Side-chain requirements of a nanobody directed at a DUF4250 protein

A surface made of methionines, aromatic rings and exposed backbone sets a binder a double problem: it must cover the nonpolar groups closely while leaving no buried polar group without a hydrogen-bond partner. The DUF4250 domain-containing protein from Bacteroidales presents such a site, approached here with a nanobody (VHH). Binding has not been measured, and every structure and outcome described is a computed prediction.

The target sequence is: MTLFSLRSDFFNLYLNTMELPKDPMMLYSVINMKLRDNYKSLDELCKKEDVERASIEKQLATAGFEYSPEHNKFW

The starting nanobody is: QVQLVESGGGMVQPGGSLRLSCAASGFTGGVRASAWVRRAPGKGPEWVSTIRYDSGKTYYADSVKGRFTISRDNAKNTLYLQMNSLKPEDTALYYCARFTPYYDGDRISMRIYWGQGTQVTVSS

A model of the two together, with the target as the first chain:
């Protein structure tokens, strides 16, 4: 487990709120975990979680990460 | 075994400069990107800067743009952060992160390795 990983109980609380992390490294970790475990695409994630895809892509692009449909993750 | 070791932290007066290093060892796969992330007392992690190895592009948080420069030396397998015009608000434990692709069965995944951190203290 990395120093910046969220604890399991914190992740569950975060998933039950309507707020994703603002920090790009935490957002990267949370979004990629959801894409790995729960969703087949970023579109599916955004529809099911009721969040704007453009907002997530913009925040992660600020830190240099872009969505790869081929790998279903920010890469 | 794989290891990231930060160095170059210390105490400096406002307006001063420091250069952080992050030496990587034991890695056999490629690297996609490296980043600096800091944690100030009582706060959560804050992304500082990224360098992409495939494009060479660099990225900076607004709070450090124009003052910090991320760079790398491939021959030494070392990542750097040149920090100029330091402010008390830059006081934090600075970590390097290395984004390494690996094959997870029949698909590629990304693993993030973290160093132990180096302390930067900016005070009068």
């Amino acid at each position: 487990m990395t120093l910046f990983s969220l604890r399991s109980d914190f992740f569950n609380l975060y998933l039950n709120t309507m707020e994703l992390p603002k920090d790009p490294m935490m957002l990267y970790s949370v979004i990629n975990m959801k894409l790995r475990d729960n969703y087949k695409s970023l579109d599916e994630l955004c529809k099911k979680e009721d969040v704007e895809r453009a907002s997530i892509e913009k925040q992660l692009a600020t830190a240099g990460f872009e969505y790869s449909p081929e790998h279903n993750k920010f890469w | 075994q794989v290891q990231l070791v930060e160095s170059g932290g210390g105490m400096v007066q406002p307006g001063g400069s420091l250069r952080l290093s992050c030496a990587a060892s034991g890695f056999t796969g490629g690297v996609r990107a490296s980043a600096w992330v800091r944690r100030a007392p009582g706060k959560g992690p804050e992304w500082v800067s990224t360098i992409r190895y495939d494009s060479g592009k660099t990225y900076y948080a607004d709070s450090v743009k124009g003052r910090f420069t991320i760079s790398r030396d491939n021959a030494k397998n070392t990542l750097y952060l040149q920090m100029n015009s330091l402010k008390p608000e830059d006081t934090a434990l600075y970590y390097c992160a290395r984004f390494t692709p690996y094959y997870d069965g029949d698909r590629i995944s990304m693993r993030i390795y973290w160093g132990q951190g180096t302390q930067v203290t900016v005070s009068s």

Residues are numbered sequentially along each chain, without an antibody numbering scheme. In the starting model, the binder's framework residues Val37, Pro45 and Trp47 cover the target's stretch from Asp23 to Met26. CDR2 lies along target Thr62 to Gly64, and all three CDRs reach the target's terminal Trp75. Each variant is made from and compared with the working design, the best so far, which is initially this starting sequence.

With R52S+S109T, the predicted hold on the target is far looser than that of the working design. Binder Arg52, in CDR2, hydrogen-bonds to the backbone of target Gly64 and Trp75, whereas Ser109 in CDR3 only grazes target Lys73 and Trp75. The variant cannot be placed reliably, so its contacts are unknown. Serine is probably too short to bridge the two backbone sites, although the threonine may share the blame.

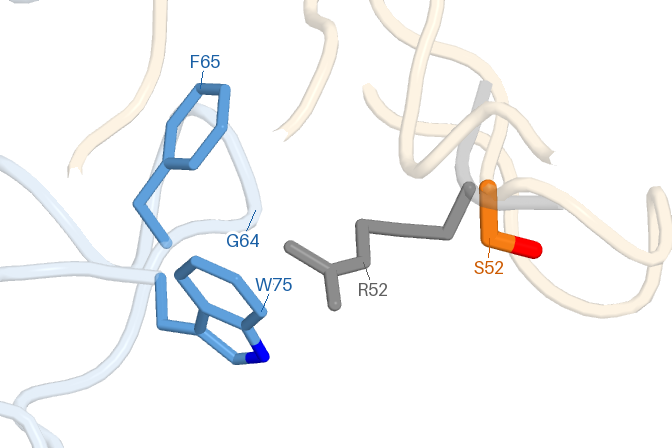
R52S is overlaid on the earlier pose, with the old side chain in gray, the new in orange, and target Gly64, Phe65 and Trp75 in blue. Here and below, any dashes link polar atoms that lie close in one sampled model; the text goes by what most predictions agree on, which may be fewer bonds.

The G29F+I108S variant is predicted to bind much less tightly. Binder Gly29 in CDR1 has no stable target contact, while Ile108 in CDR3 rests against target His71 and Trp75 and makes a backbone hydrogen bond to Lys73. No dependable pose emerges after the edits. Replacing a flexible glycine could distort CDR1, and serine offers less packing surface than isoleucine, but the pair does not separate these possibilities.

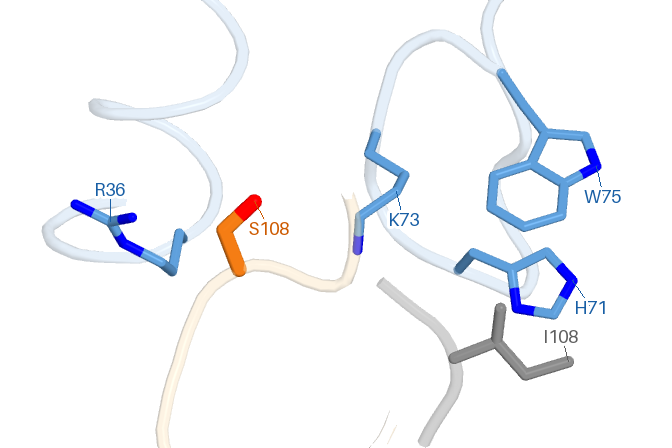
I108S is overlaid on the earlier pose beside target Arg36, His71, Lys73 and Trp75.

Carrying R32Y+S109R, the binder is expected to attach far less firmly. Its Arg32, in CDR1, originally lies against target Trp75, and the variant's placement is uncertain. A rigid tyrosine may fit that ring less readily than a flexible chain does, and an arginine at binder position 109 would bring positive charge near target Lys73. Either edit could be responsible.

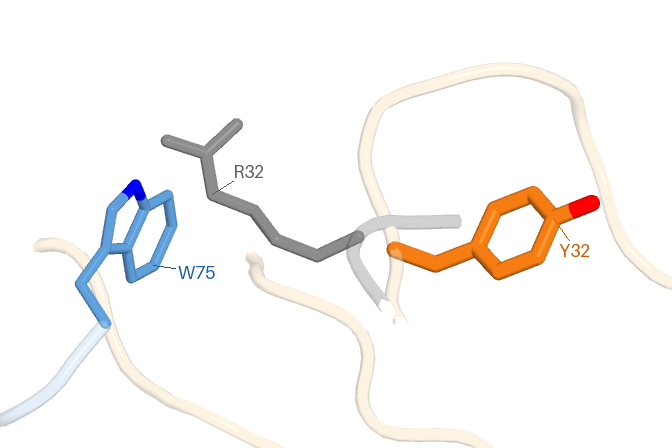
R32Y is overlaid on the earlier pose next to target Trp75.

Judged against the working design, R52E has a looser modelled hold. Its pose is unresolved, but the single edit shows that binder position 52 matters in its own right. Arginine can donate hydrogen bonds to backbone oxygens and glutamate cannot, so loss of the links to target Gly64 and Trp75 is the likely cause.

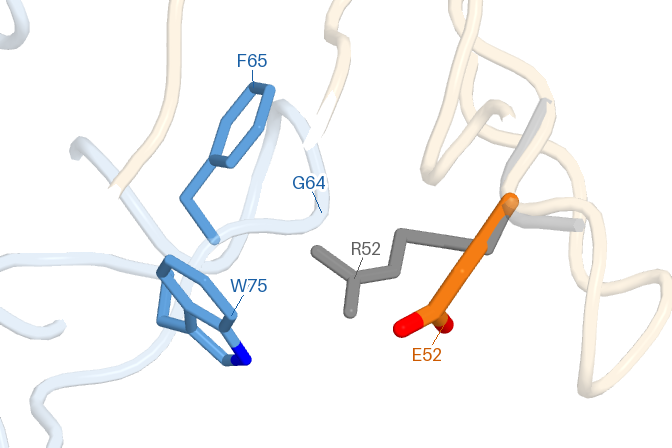
R52E is overlaid on the earlier pose with target Gly64, Phe65 and Trp75.

The R32F+Y59S variant binds less tightly in the prediction. Beforehand, binder Arg32 contacts target Trp75, and Tyr59 in CDR2 spreads over target Thr62, Ala63 and Gly64. Such small residues leave a shallow surface that a ring can plausibly cover better than serine. With no trustworthy pose and a simultaneous change at position 32, this remains an inference.

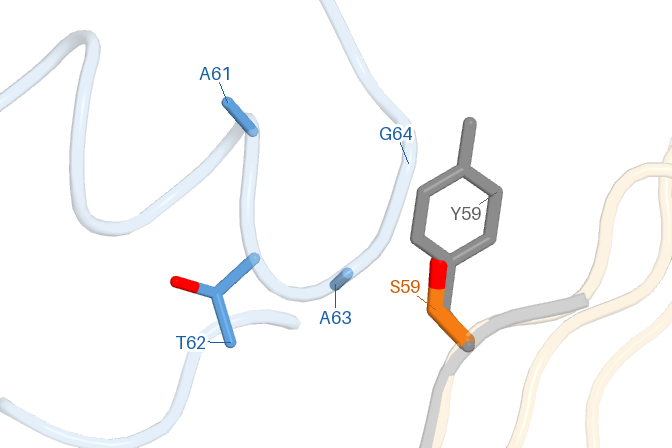
Y59S is overlaid on the earlier pose against target Ala61, Thr62, Ala63 and Gly64.

With F99I+R111M, the binder is predicted to attach far more firmly, and this variant becomes the working design. In CDR3, Ile99 meets the same target residues as Phe99 did, namely Met25, Tyr28 and Phe65, while position 111 has no persistent contact before or after. Elsewhere, binder Trp114 gains contact with target Met26, and binder Pro101 leaves target Trp75. A smaller, branched side chain may seat better in the nonpolar patch, or removing a charge may help the loop settle. Neither edit can be credited alone.

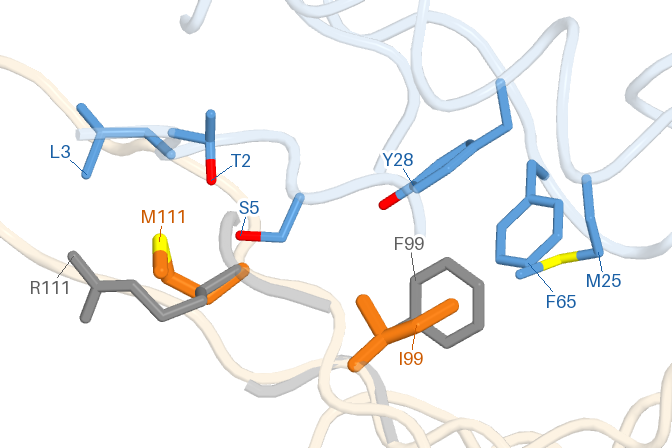
F99I+R111M is shown with the old binder overlaid on the new pose, near target Thr2, Leu3, Ser5, Met25, Tyr28 and Phe65.

Against this new working design, the computed hold of R52T+S109T is far looser. Binder Thr52 only brushes target Gly64, and the arginine's hydrogen bonds to Gly64 and Trp75 are gone. Binder Thr109 loses the serine's faint contact with target Arg36 and Lys73, and a new contact between binder Pro45 and target Tyr14 does not compensate. The result fits a need for a long donor at position 52, though S109T may also contribute.

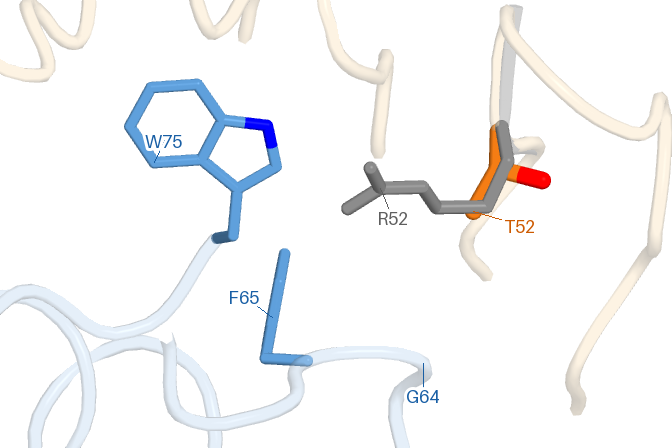
R52T is shown with target Gly64, Phe65 and Trp75.

The A35F+Y59N variant is predicted to bind much less tightly. In the working design, binder Ala35 in CDR1 sits against target Met25, and binder Tyr59 covers target Ala63 and Gly64. The variant has no well-defined placement. Phenylalanine may crowd a space that a methyl group already fills, while asparagine gives up the ring at position 59.

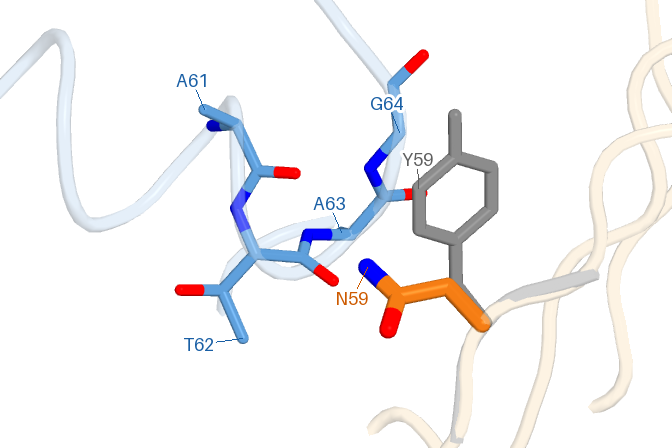
Y59N is overlaid on the earlier pose beside target Ala61, Thr62, Ala63 and Gly64.

Carrying R107I, the binder is expected to attach about as firmly as before, and the edit is not kept. Its Arg107, in CDR3, hydrogen-bonds to the backbone of target Arg36 but also lies near the positive target Lys73. Isoleucine makes no lasting contact, while binder Ile112 gains one with target Ser29. Losing a hydrogen bond and relieving a repulsion may roughly cancel.

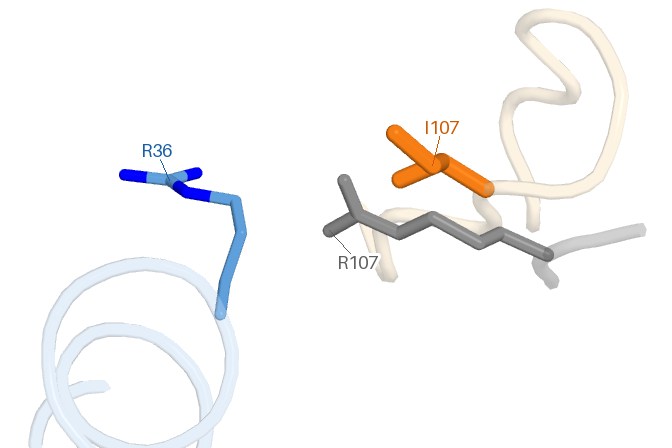
R107I is shown near target Arg36.

For Y59N+I99H, the modelled hold is far looser than the working design's. The edits remove the binder's ring over target Ala63 and Gly64 and put a polar imidazole where isoleucine met target Met25, Tyr28 and Phe65. The new contacts cannot be assigned with confidence. Histidine probably suits that nonpolar patch poorly, but its cost cannot be separated from that of Y59N.

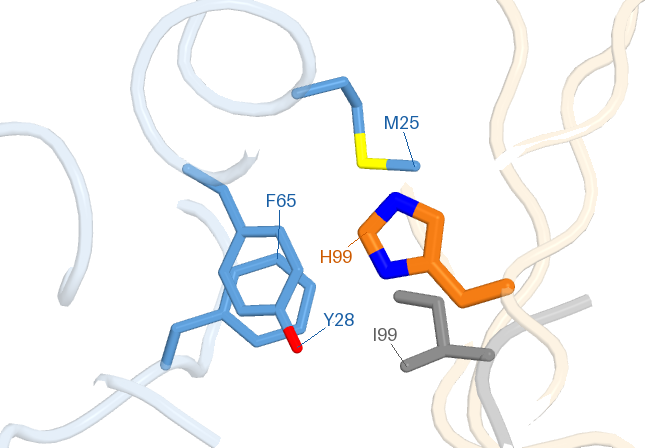
I99H is shown with target Met25, Tyr28 and Phe65.

The S109D variant is predicted to bind more tightly and becomes the working design. Binder Ser109 only skims target Arg36 and Lys73, whereas Asp109 settles against Arg36. Here the gain belongs to a single edit. A carboxylate plausibly complements this basic edge of the site, although the model shows packing and no defined salt bridge. That reading also agrees with the poor showing of the paired variants that put arginine or threonine here.

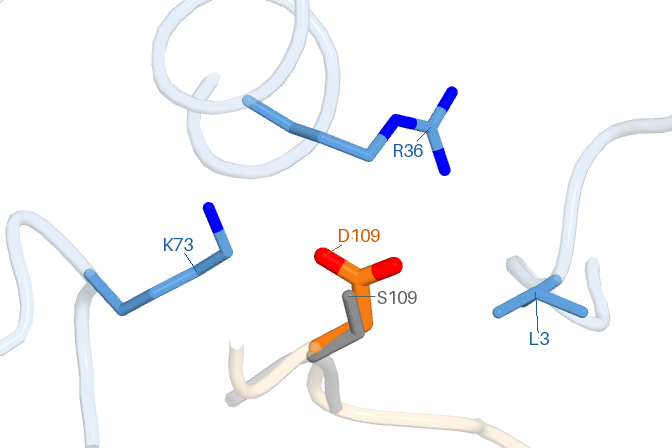
S109D is shown with target Leu3, Arg36 and Lys73.

With Y59N+A97G, the binder is expected to attach less firmly. Its Asn59 hydrogen-bonds to the backbone of target Thr62 and keeps contact with Ala63, but no longer covers Gly64. In CDR3, Gly97 loses the alanine's slight touch on target Met25. Binder Ala33 and Thr50 now reach target Phe65, and binder Pro45 reaches target Asp23, so added contacts need not mean a better design. Every variant lacking Tyr59 fares worse, which suggests that the ring matters, though each carries a second edit.

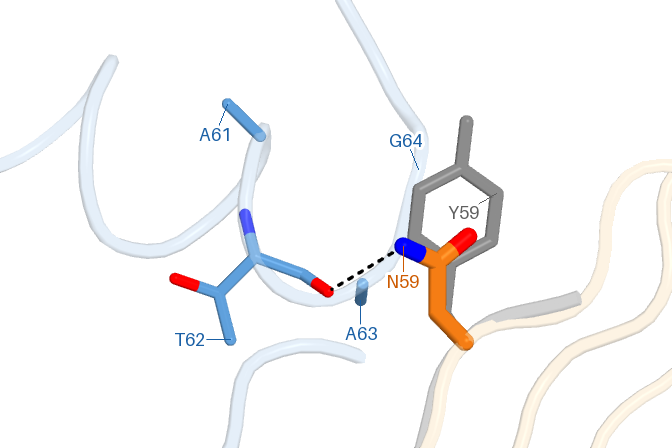
Y59N is shown against target Ala61, Thr62, Ala63 and Gly64.

The predicted hold of I108D+M110T is neither clearly firmer nor looser, so the working design stands. Both original CDR3 side chains lean on target Trp75. Afterwards, binder Asp108 only grazes target His71 and Trp75, and binder Thr110 retains just the contact with target Tyr28. Binder Asp109 shifts from target Arg36 to Lys73, and binder Ile99 loses target Tyr28. Large nonpolar side chains thus seem dispensable at 108 and 110, perhaps because another acid near the basic edge offsets the lost packing. The earlier G29F+I108S result therefore cannot simply be blamed on losing isoleucine.

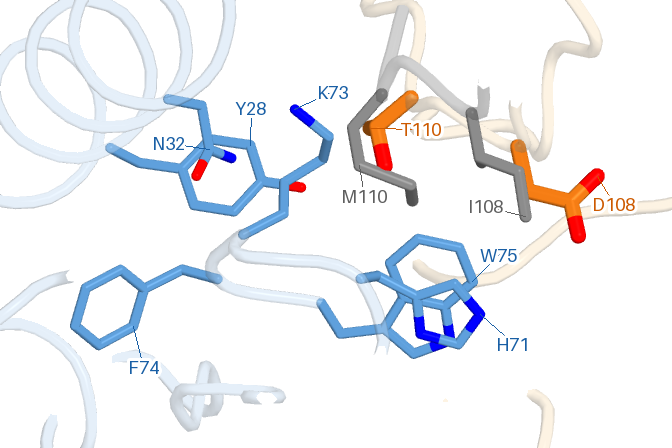
I108D+M110T is shown with target Tyr28, Asn32, His71, Lys73, Phe74 and Trp75.

The R32K variant is computed to bind about as tightly as the working design and is not carried forward. Binder Lys32 lies against target Trp75 as arginine did, and binder Arg107 is no longer close to the like charge of target Arg36. A long, flexible, positive side chain of either kind appears adequate beside the indole ring.

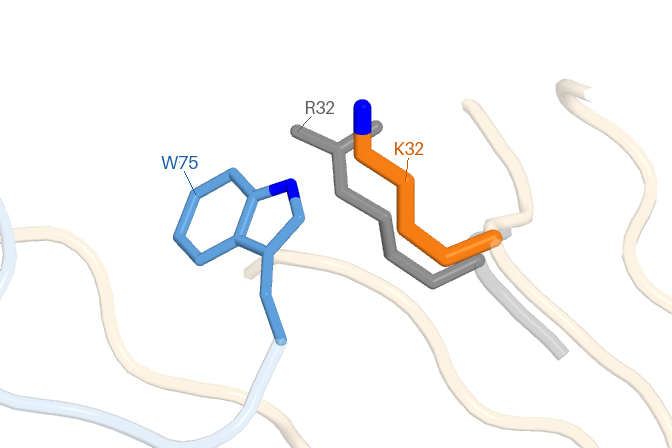
R32K is shown next to target Trp75.

Carrying R107E+M111V, the binder is expected to attach with roughly equal firmness, and neither edit is kept. Its Arg107 sits near target Arg36 in the working design, where binder Met111 now touches target Leu3. Neither replacement keeps a steady contact. Relief of repulsion may balance the lost packing, or both positions may simply contribute little directly.

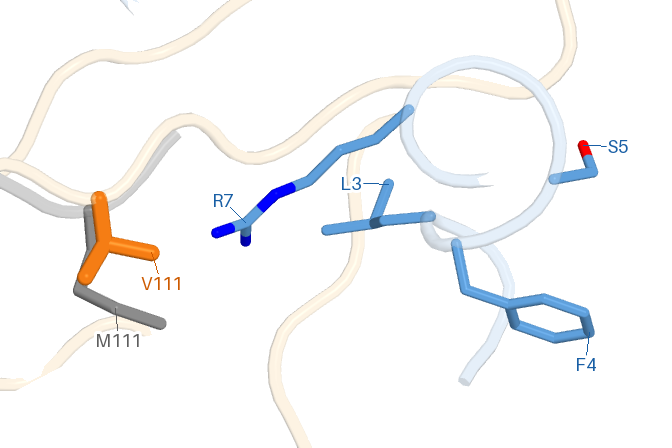
M111V is shown near target Leu3, Phe4, Ser5 and Arg7.

Judged against the working design, T50Y has a far looser predicted hold. Binder Thr50 in CDR2 hydrogen-bonds to the backbone of target Ala63, and the variant yields no reliable pose. Tyrosine also has a hydroxyl, but carries it at the far end of a bulky ring, so it probably both misses that bond and crowds the interface.

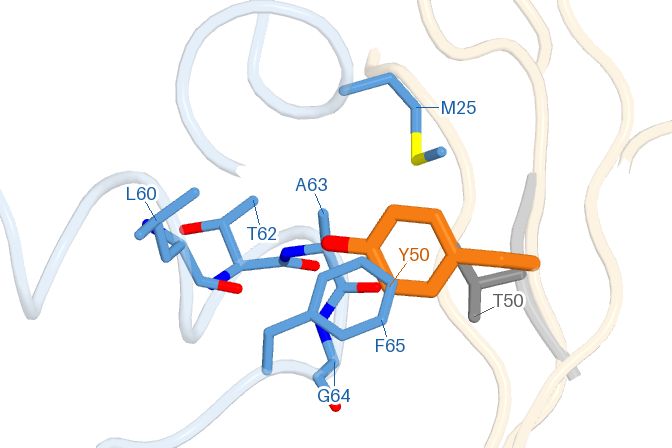
T50Y is overlaid on the earlier pose among target Met25, Leu60, Thr62, Ala63, Gly64 and Phe65.

The best design overall carries F99I+S109D+R111M. It is predicted to bind far better than the start, and its interface is modelled with confidence.

Its sequence is: QVQLVESGGGMVQPGGSLRLSCAASGFTGGVRASAWVRRAPGKGPEWVSTIRYDSGKTYYADSVKGRFTISRDNAKNTLYLQMNSLKPEDTALYYCARITPYYDGDRIDMMIYWGQGTQVTVSS

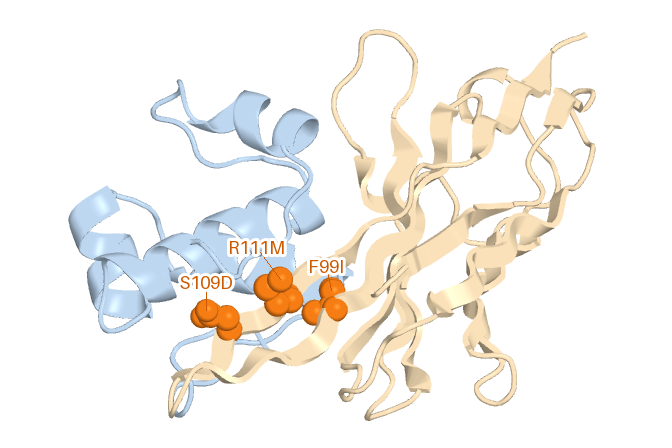
The whole final complex is shown with the target in pale blue, the binder in pale orange, and the side chains that differ from the start as orange spheres.

Taken together, the predictions favor a close nonpolar fit around target Met25, Tyr28 and Phe65, supplied by binder Ile99 alongside Ala35, Val37 and Trp47. The preference for Ile99 is established only together with Met111. In the final model, binder Pro45, Tyr95 and Trp114 also cover target Phe10, and binder Arg39 forms a salt bridge with target Asp9, though no variant tests the framework. The target's exposed backbone is best served by a long hydrogen-bond donor at binder position 52, a small hydroxyl-bearing residue at 50 and probably an aromatic ring at 59.

At the rim, the predictions favor aspartate at binder position 109, facing target Arg36, and accept arginine or lysine at 32 against target Trp75. Binder positions 107, 108, 110 and 111 tolerate some change. The clearest things to avoid are an acid at 52 and bulk at 50. On the weaker evidence of paired edits, the predictions also disfavor short side chains at 52 and 59, aromatic rings at 29, 32 and 35, histidine at 99, and arginine or threonine at 109.